# A helical minibinder on a ferritin-like diiron protein

The binder covers two neighboring helices and an adjoining loop on its target, a ferritin-like diiron domain-containing protein from Betaproteobacteria. Leucines and alanines form a nonpolar patch there, bordered by acidic side chains, and the loop leads into a short helix bearing a tryptophan. Every structure and outcome described here is computed, with nothing measured at the bench.

Target sequence: MNNDMEGAGAINTLPELLAHALAMETEAAERYGELADQMESHRKAGVAAIFRRLEKAEKEHLGDLAEMCSKVELPHIAPWDFKWNHSESPEAIDFTKVHYQLSVREAILLAFEHERKAAEFYAGIALTTTDTEVQKLARQFAAEEQQHIGWLEAWLAECGPGDALATEDPDPPLCQE

Starting binder, 72 residues: SEREREYERHLDRYFRARRAYIAGLKEVKRLRREGKMTAEEQARREAELWEKYIEKKRTAKRLIDELKQPPQ

Co-folded model of the target and the binder:
């Protein structure tokens, strides 16, 4: 826990925060798009819609980040110089197993774990940074990831291990065998 | 080593593609705010930027994955 609080590698400048956010949000948008595509290919359009919503939200966040970047000069951070709170690289978030046996519930839980890690990353920066502007933005970014977590929690509760088939959903969850 | 330099080149190309995507988003959103682009045109342009980025990312990932295979 103590090391996780400092796991962001002492991010203390706004340009460095924005560079990390861009990398993280870009990966999220791509992963949610891939999950949505997989759900559609398996005739789970209702589930795909949730991942499309998350994908759209992440792309909107990227637009907001791009505007913030017009107000600062971004550093040229080499891919190996990013300060992830774990040994995570841009390739580390890889859903290569999405095509095989990923149930609806498993896909939602994978997305939930990704969003939780993102929220913890930003919250860690907000707790450890020495720069007040970085602290404010990291708190804002953590709150935005919490909103995505809320959407996933609501969907997970609705999908439940029980029986969504009783709702006559056009694309019922993979709760049945 | 040469494999390390080749890996770094592919990864750098991937990150440059991401920066190009972000720069394109900045331009499209600016034009939209200035009333020089409709919302439909914005969505189309952003989709094109995304597709170009993803194509470059997939190419870089494939080449990086090939470097992780053992030498023959």
């Amino acid at each position: 826990m103590n090391n996780d609080m400092e796991g962001a590698g002492a991010i203390n400048t706004l340009p460095e925060l924005l560079a990390h956010a861009l990398a993280m949000e870009t990966e999220a948008a791509e992963r949610y798009g891939e999950l949505a595509d997989q759900m559609e290919s398996h005739r789970k359009a209702g589930v795909a819609a949730i991942f499309r919503r998350l994908e759209k939200a992440e792309k909107e966040h990227l637009g907001d980040l791009a505007e913030m970047c017009s107000k600062v000069e971004l550093p040229h951070i080499a891919p190996w110089d990013f300060k992830w709170n774990h040994s995570e690289s841009p390739e580390a978030i890889d859903f290569t197993k999405v095509h095989y046996q990923l149930s609806v519930r498993e896909a939602i839980l994978l997305a939930f774990e990704h969003e939780r890690k993102a929220a913890e990353f930003y919250a860690g920066i907000a707790l450890t940074t020495t720069d007040t502007e970085v602290q404010k933005l990291a708190r804002q970014f953590a709150a935005e990831e919490q909103q995505h977590i809320g959407w996933l929690e609501a969907w997970l509760a609705e999908c439940g291990p029980g029986d969504a088939l009783a709702t006559e959903d056009p694309d019922p969850p993979l709760c049945q065998e | 080593s040469e494999r390390e330099r080749e890996y770094e080149r592919h990864l750098d190309r991937y990150f440059r593609a991401r920066r190009a995507y972000i720069a394109g988003l900045k331009e499209v959103k600016r034009l939209r705010r200035e009333g020089k682009m409709t919302a439909e045109e914005q969505a189309r342009r952003e989709a094109e930027l995304w597709e170009k980025y993803i194509e470059k990312k997939r190419t870089a990932k494939r080449l990086i994955d090939e470097l992780k295979q053992p030498p023959q």

Each variant is compared with its parent, the best design up to that point. Substitutions are always in the binder.

## Helix 1 and the nonpolar patch

Y to E at position 21, in helix 1, is predicted to diminish binding. Y21 only grazes target L62, yet the glutamate variant cannot be placed reliably on the target. The contacts do not explain this, though an added negative charge may be unwelcome near an acidic surface. Y21 stays.

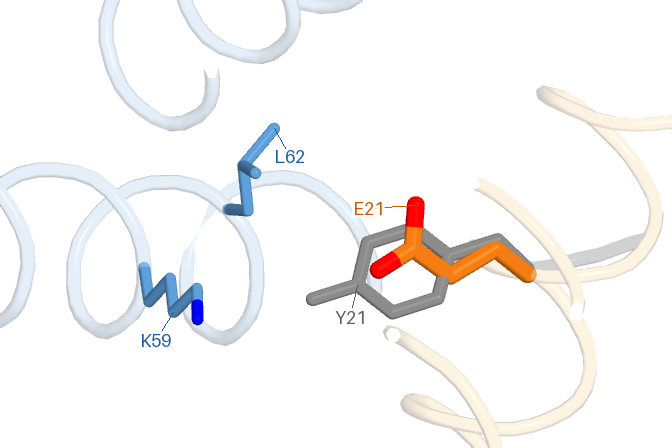
Y to E at position 21, laid onto the parent's pose, with the old side chain gray, the new one orange, and target K59 and L62 blue. Throughout, dashed lines are the polar contacts of just the one model drawn; some don't hold up in repeat predictions, and the text doesn't count them.

I to L at position 22 is expected to enhance affinity greatly, and this variant becomes the parent. Leucine keeps the contacts with target L22 and A66 and adds C69. The pose also shifts: binder L11 moves from target P79 to A78, binder F15 leaves P79 for H76, binder Y14 takes up P79, and binder R18 loses target A23. The benefit may come from this resettling as much as from leucine's own packing.

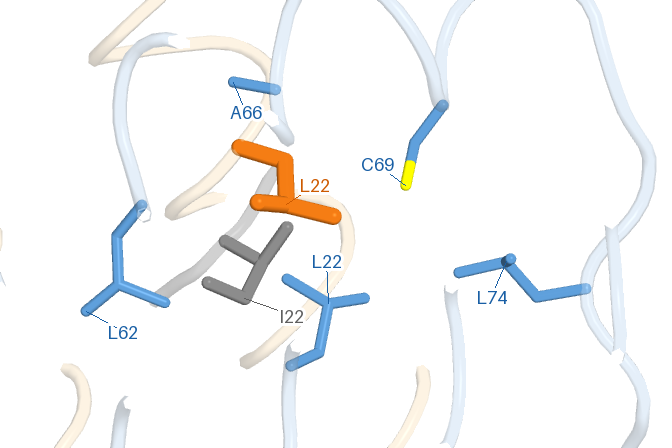
I to L at position 22, among target L22, L62, A66, C69 and L74.

## The acidic borders and the loop

The calculation favors K to V at position 26 together with K to R at position 57, and both are carried forward. K26 hydrogen-bonds to target S70 and rests against it, whereas valine lies on target A66 and E67. In helix 2, R57 reproduces lysine's packing on target T26 and its salt bridges with E27 and E30. A compact side chain may suit position 26, but the two effects cannot be separated.

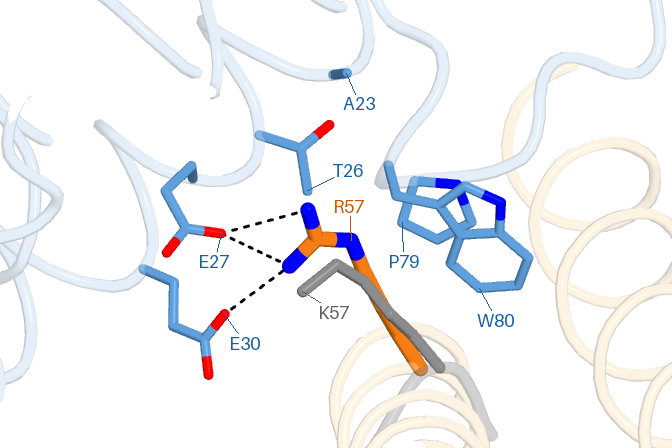
K to R at position 57, beside target T26, E27 and E30.

F to I at position 15 leaves predicted binding about the same. The ring covers H76 and I77 in the target loop, while isoleucine reaches only H76. Elsewhere, binder L22 gains contact with target C69 and binder K68 pairs with target D81, perhaps offsetting the loss. The parent keeps F15.

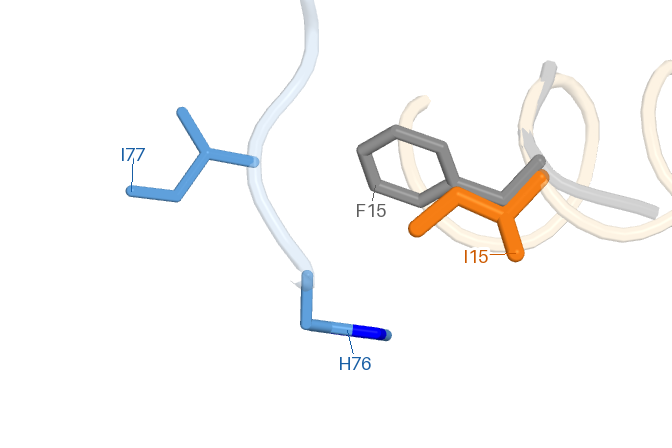
F to I at position 15, against target H76 and I77.

With R to M at position 18 and K to L at position 29, the design is far less likely to bind, by the model. R18 rests on target L74, whereas methionine merely brushes that residue and target L22. Leucine keeps K29's packing on target G63 and E67 but cannot form its salt bridge with D64, and binder V26 loses target E67. Removing two positive charges opposite an acidic surface is a plausible cause. Neither substitution is kept.

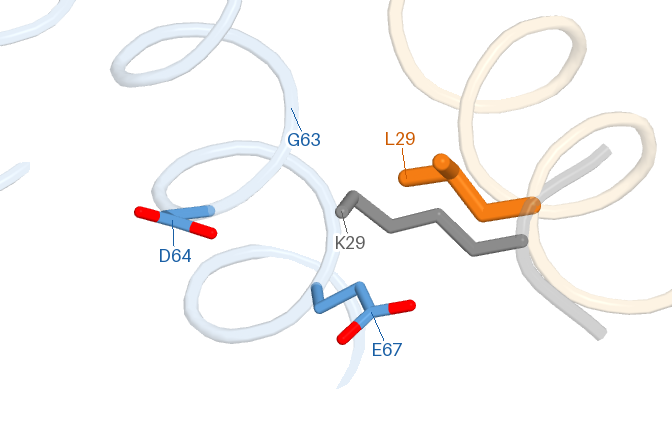
K to L at position 29, facing target G63, D64 and E67.

## The center and the tryptophan edge

L to I at position 22, combined with Y to K at position 53, is expected to reduce affinity. The binder adopts a different pose, in which isoleucine touches target L22 but no longer A66. K53 preserves tyrosine's contact with target T26 and adds packing and a salt bridge with E30, so a new ion pair does not guarantee a better design. Either substitution could be responsible, and the parent stands.

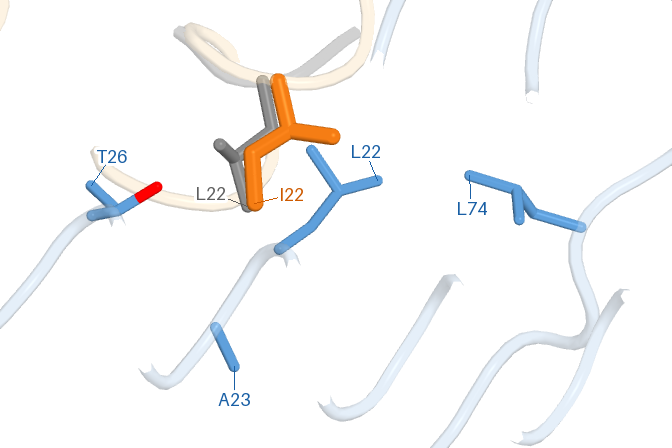
L to I at position 22, with the parent laid onto the new pose, near target L22, A23, T26 and L74.

L to Y at position 11 with F to W at position 15 is disfavored by the calculation. Tyrosine extends leucine's contact with target A78 to P79 and W80, while tryptophan meets target H76 and I77 as phenylalanine does. Farther along helix 1, binder L25 loses target L62 and binder V26 loses target E67. Extra bulk at one end may loosen the helix elsewhere, and the pair is dropped.

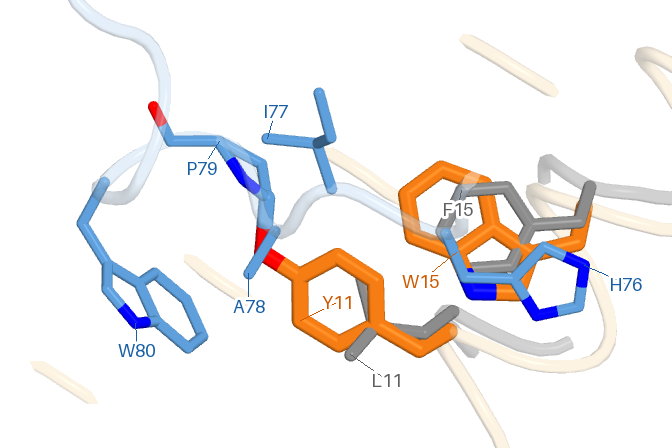
L to Y at position 11 and F to W at position 15, along target H76 through W80.

L to I at position 22, now paired with I to A at position 64, is predicted to boost binding. Leucine touches target L22 and A66, while this isoleucine sits on A66, C69 and S70. In helix 2, the smaller A64 still meets target W80. Binder R18 gains contact with target L22 and a hydrogen bond to the backbone of target P75. Both substitutions enter the parent. The preferred shape at position 22 seems to depend on the rest of the binder, although A64 is never tested alone.

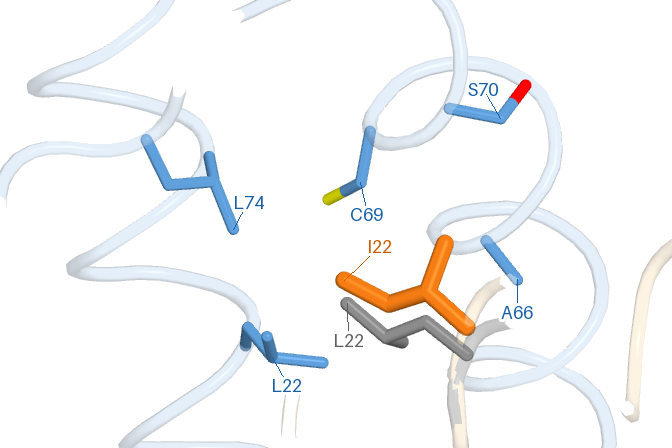
L to I at position 22, beside target L22, A66, C69 and S70.

## The surface around target L62 and E30

L to M at position 25 makes little difference to expected affinity. Leucine lies against target L62 and A66, whereas the more flexible methionine only skims G63 and A66. The site appears to tolerate looser nonpolar packing, and L25 is retained.

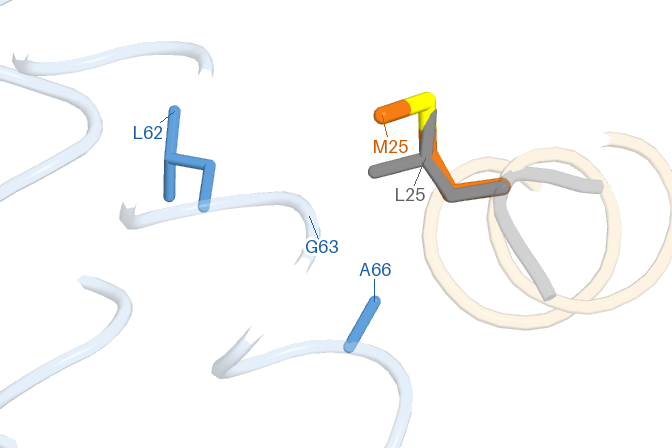
L to M at position 25, near target L62, G63 and A66.

The calculation is indifferent to I to K at position 54. Both side chains lean on target E30, and lysine forms no salt bridge with it. Binder R57 gains packing on target E27 and binder K61 gains a salt bridge there, while binder L25 loses target L62. These changes may cancel, and I54 remains.

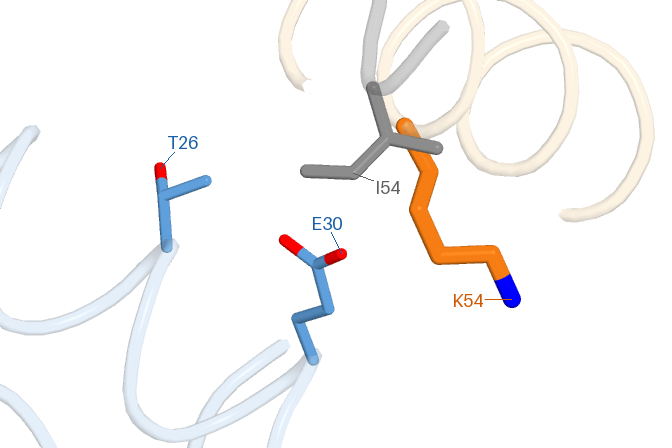
I to K at position 54, beside target T26 and E30.

R to E at position 19 with W to H at position 50 is predicted to diminish binding. Position 19 has no lasting target contact in either form. W50 spans both target helices, touching T26, A29, E30, K59 and L62, but the smaller histidine reaches only T26 and E30. Binder Y7, Y14 and R57 lose contacts with target W80, P79 and T26, respectively, and binder R58 approaches the like charge of target R31. Loss of the broad ring is a likely contributor, though the charge reversal may also matter. The parent is unchanged.

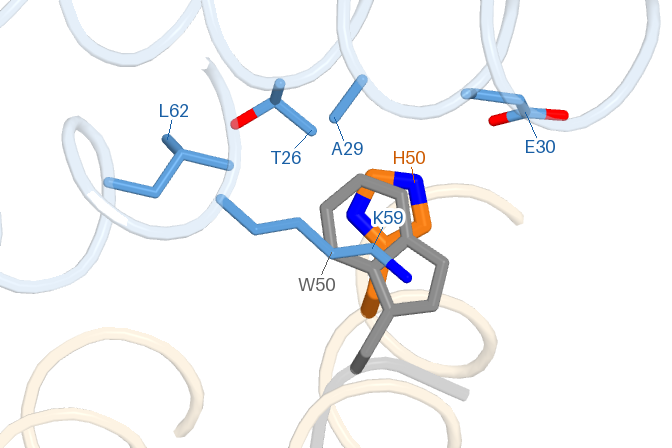
W to H at position 50, among target T26, A29, E30, K59 and L62.

Together, L to W at position 25 and W to K at position 50 are expected to reduce affinity sharply. In the parent, both side chains meet target L62, while the variant has no dependable pose from which to read contacts. Crowding at position 25 and a charge in place of the ring are both possible causes. The variant is set aside.

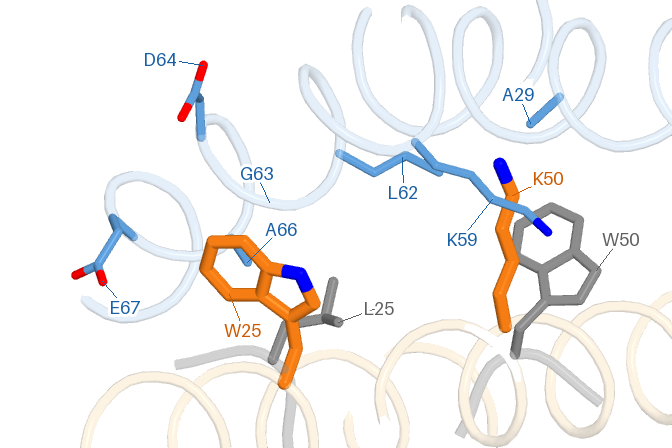
L to W at position 25 and W to K at position 50, laid onto the parent's pose, near target A29, K59, L62 and A66.

## Charged side chains along both helices

R to I at position 18 with R to H at position 33 leaves the design about as likely to bind, by the model. Isoleucine gives up R18's contacts with target L74 and P75 and only grazes target L22. Histidine loses R33's salt bridge with target E67. Binder R19 now hydrogen-bonds to target H76, and binder Y21 replaces L25 against target L62, possibly compensating. Both arginines stay, though neither appears essential.

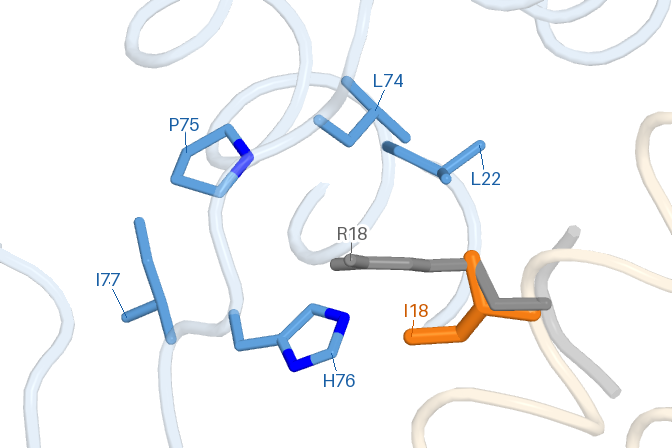
R to I at position 18, near target L22, L74, P75 and H76.

The calculation strongly disfavors L to R at position 25 combined with Y to K at position 53. In the parent, L25 covers target L62 and A66, and Y53 both packs against and hydrogen-bonds to target T26. The variant docks differently, with R25 paired to target E30 and E34 and K53 hydrogen-bonded to the backbone of target E91. Charges probably fit poorly in the original, largely nonpolar center. Neither is adopted.

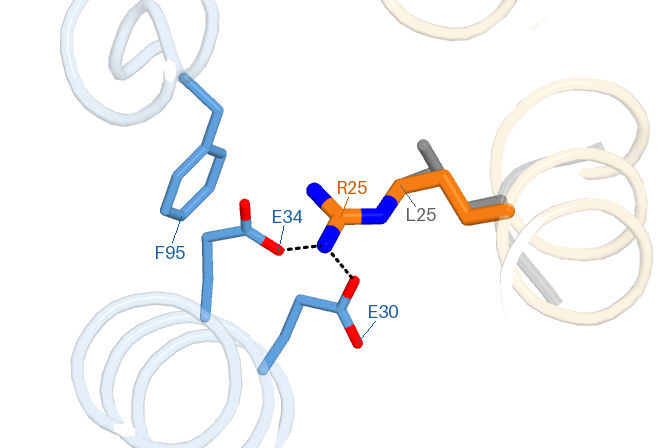
L to R at position 25, with the parent laid onto the new pose, near target E30, E34 and F95.

R to I at position 57 has no clear effect on predicted binding. Arginine touches target T26 and pairs with E30, whereas isoleucine makes no persistent contact, and binder L25 loses target L62. The contacts do not explain why these losses cost so little. R57 is kept.

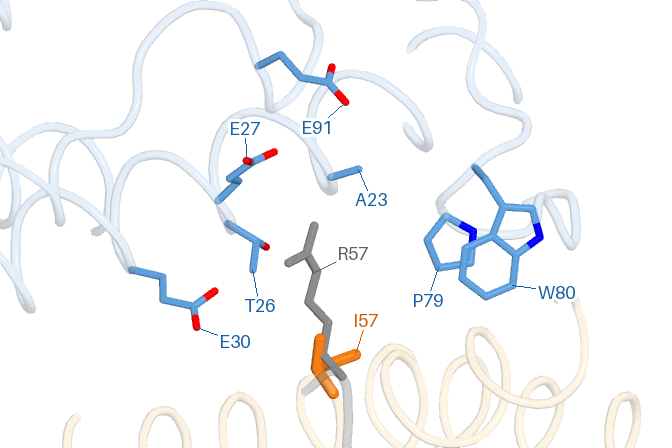
R to I at position 57, near target T26, E27 and E30.

## The whole interface

The best design overall carries K to V at position 26, K to R at position 57 and I to A at position 64, with position 22 back at isoleucine. It is predicted to bind far better than the start, and its interface is modelled with confidence.

Final sequence: SEREREYERHLDRYFRARRAYIAGLVEVKRLRREGKMTAEEQARREAELWEKYIEKRRTAKRLADELKQPPQ

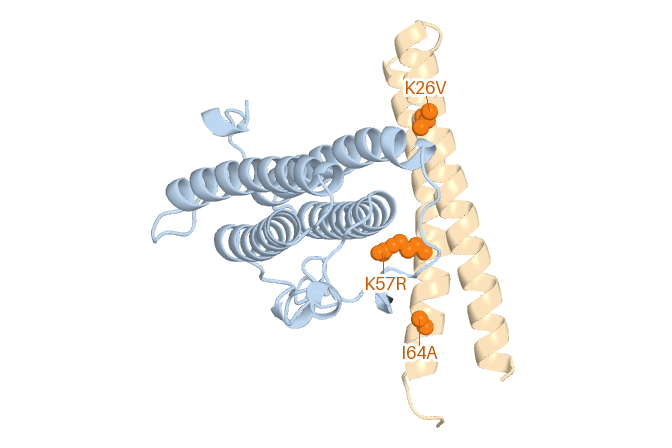
The final complex, with the target pale blue, the binder pale orange, and side chains that differ from the start as orange spheres.

The predictions favor a binder with a nonpolar center and positive charge at its edges. The center calls for isoleucine or leucine at position 22, depending on context, leucine or methionine at 25, and tryptophan at 50 to span the target helices, alongside tyrosines at 21 and 53. Binder V26 and A64 each belong to a favored pair of substitutions, without individual credit. Near the target loop, binder L11 with phenylalanine or isoleucine at 15 is preferred to larger rings at both positions.

At the edges, binder K29 and R58 pair with acidic target residues. K29 is prudent to keep, although it is replaced only alongside R18, while the arginines at 18, 33 and 57 can be exchanged in some variants at little predicted cost. The calculations argue against glutamate at position 21, against combinations that shrink W50, and against those that put charge at 25, 50 or 53, even when new salt bridges form.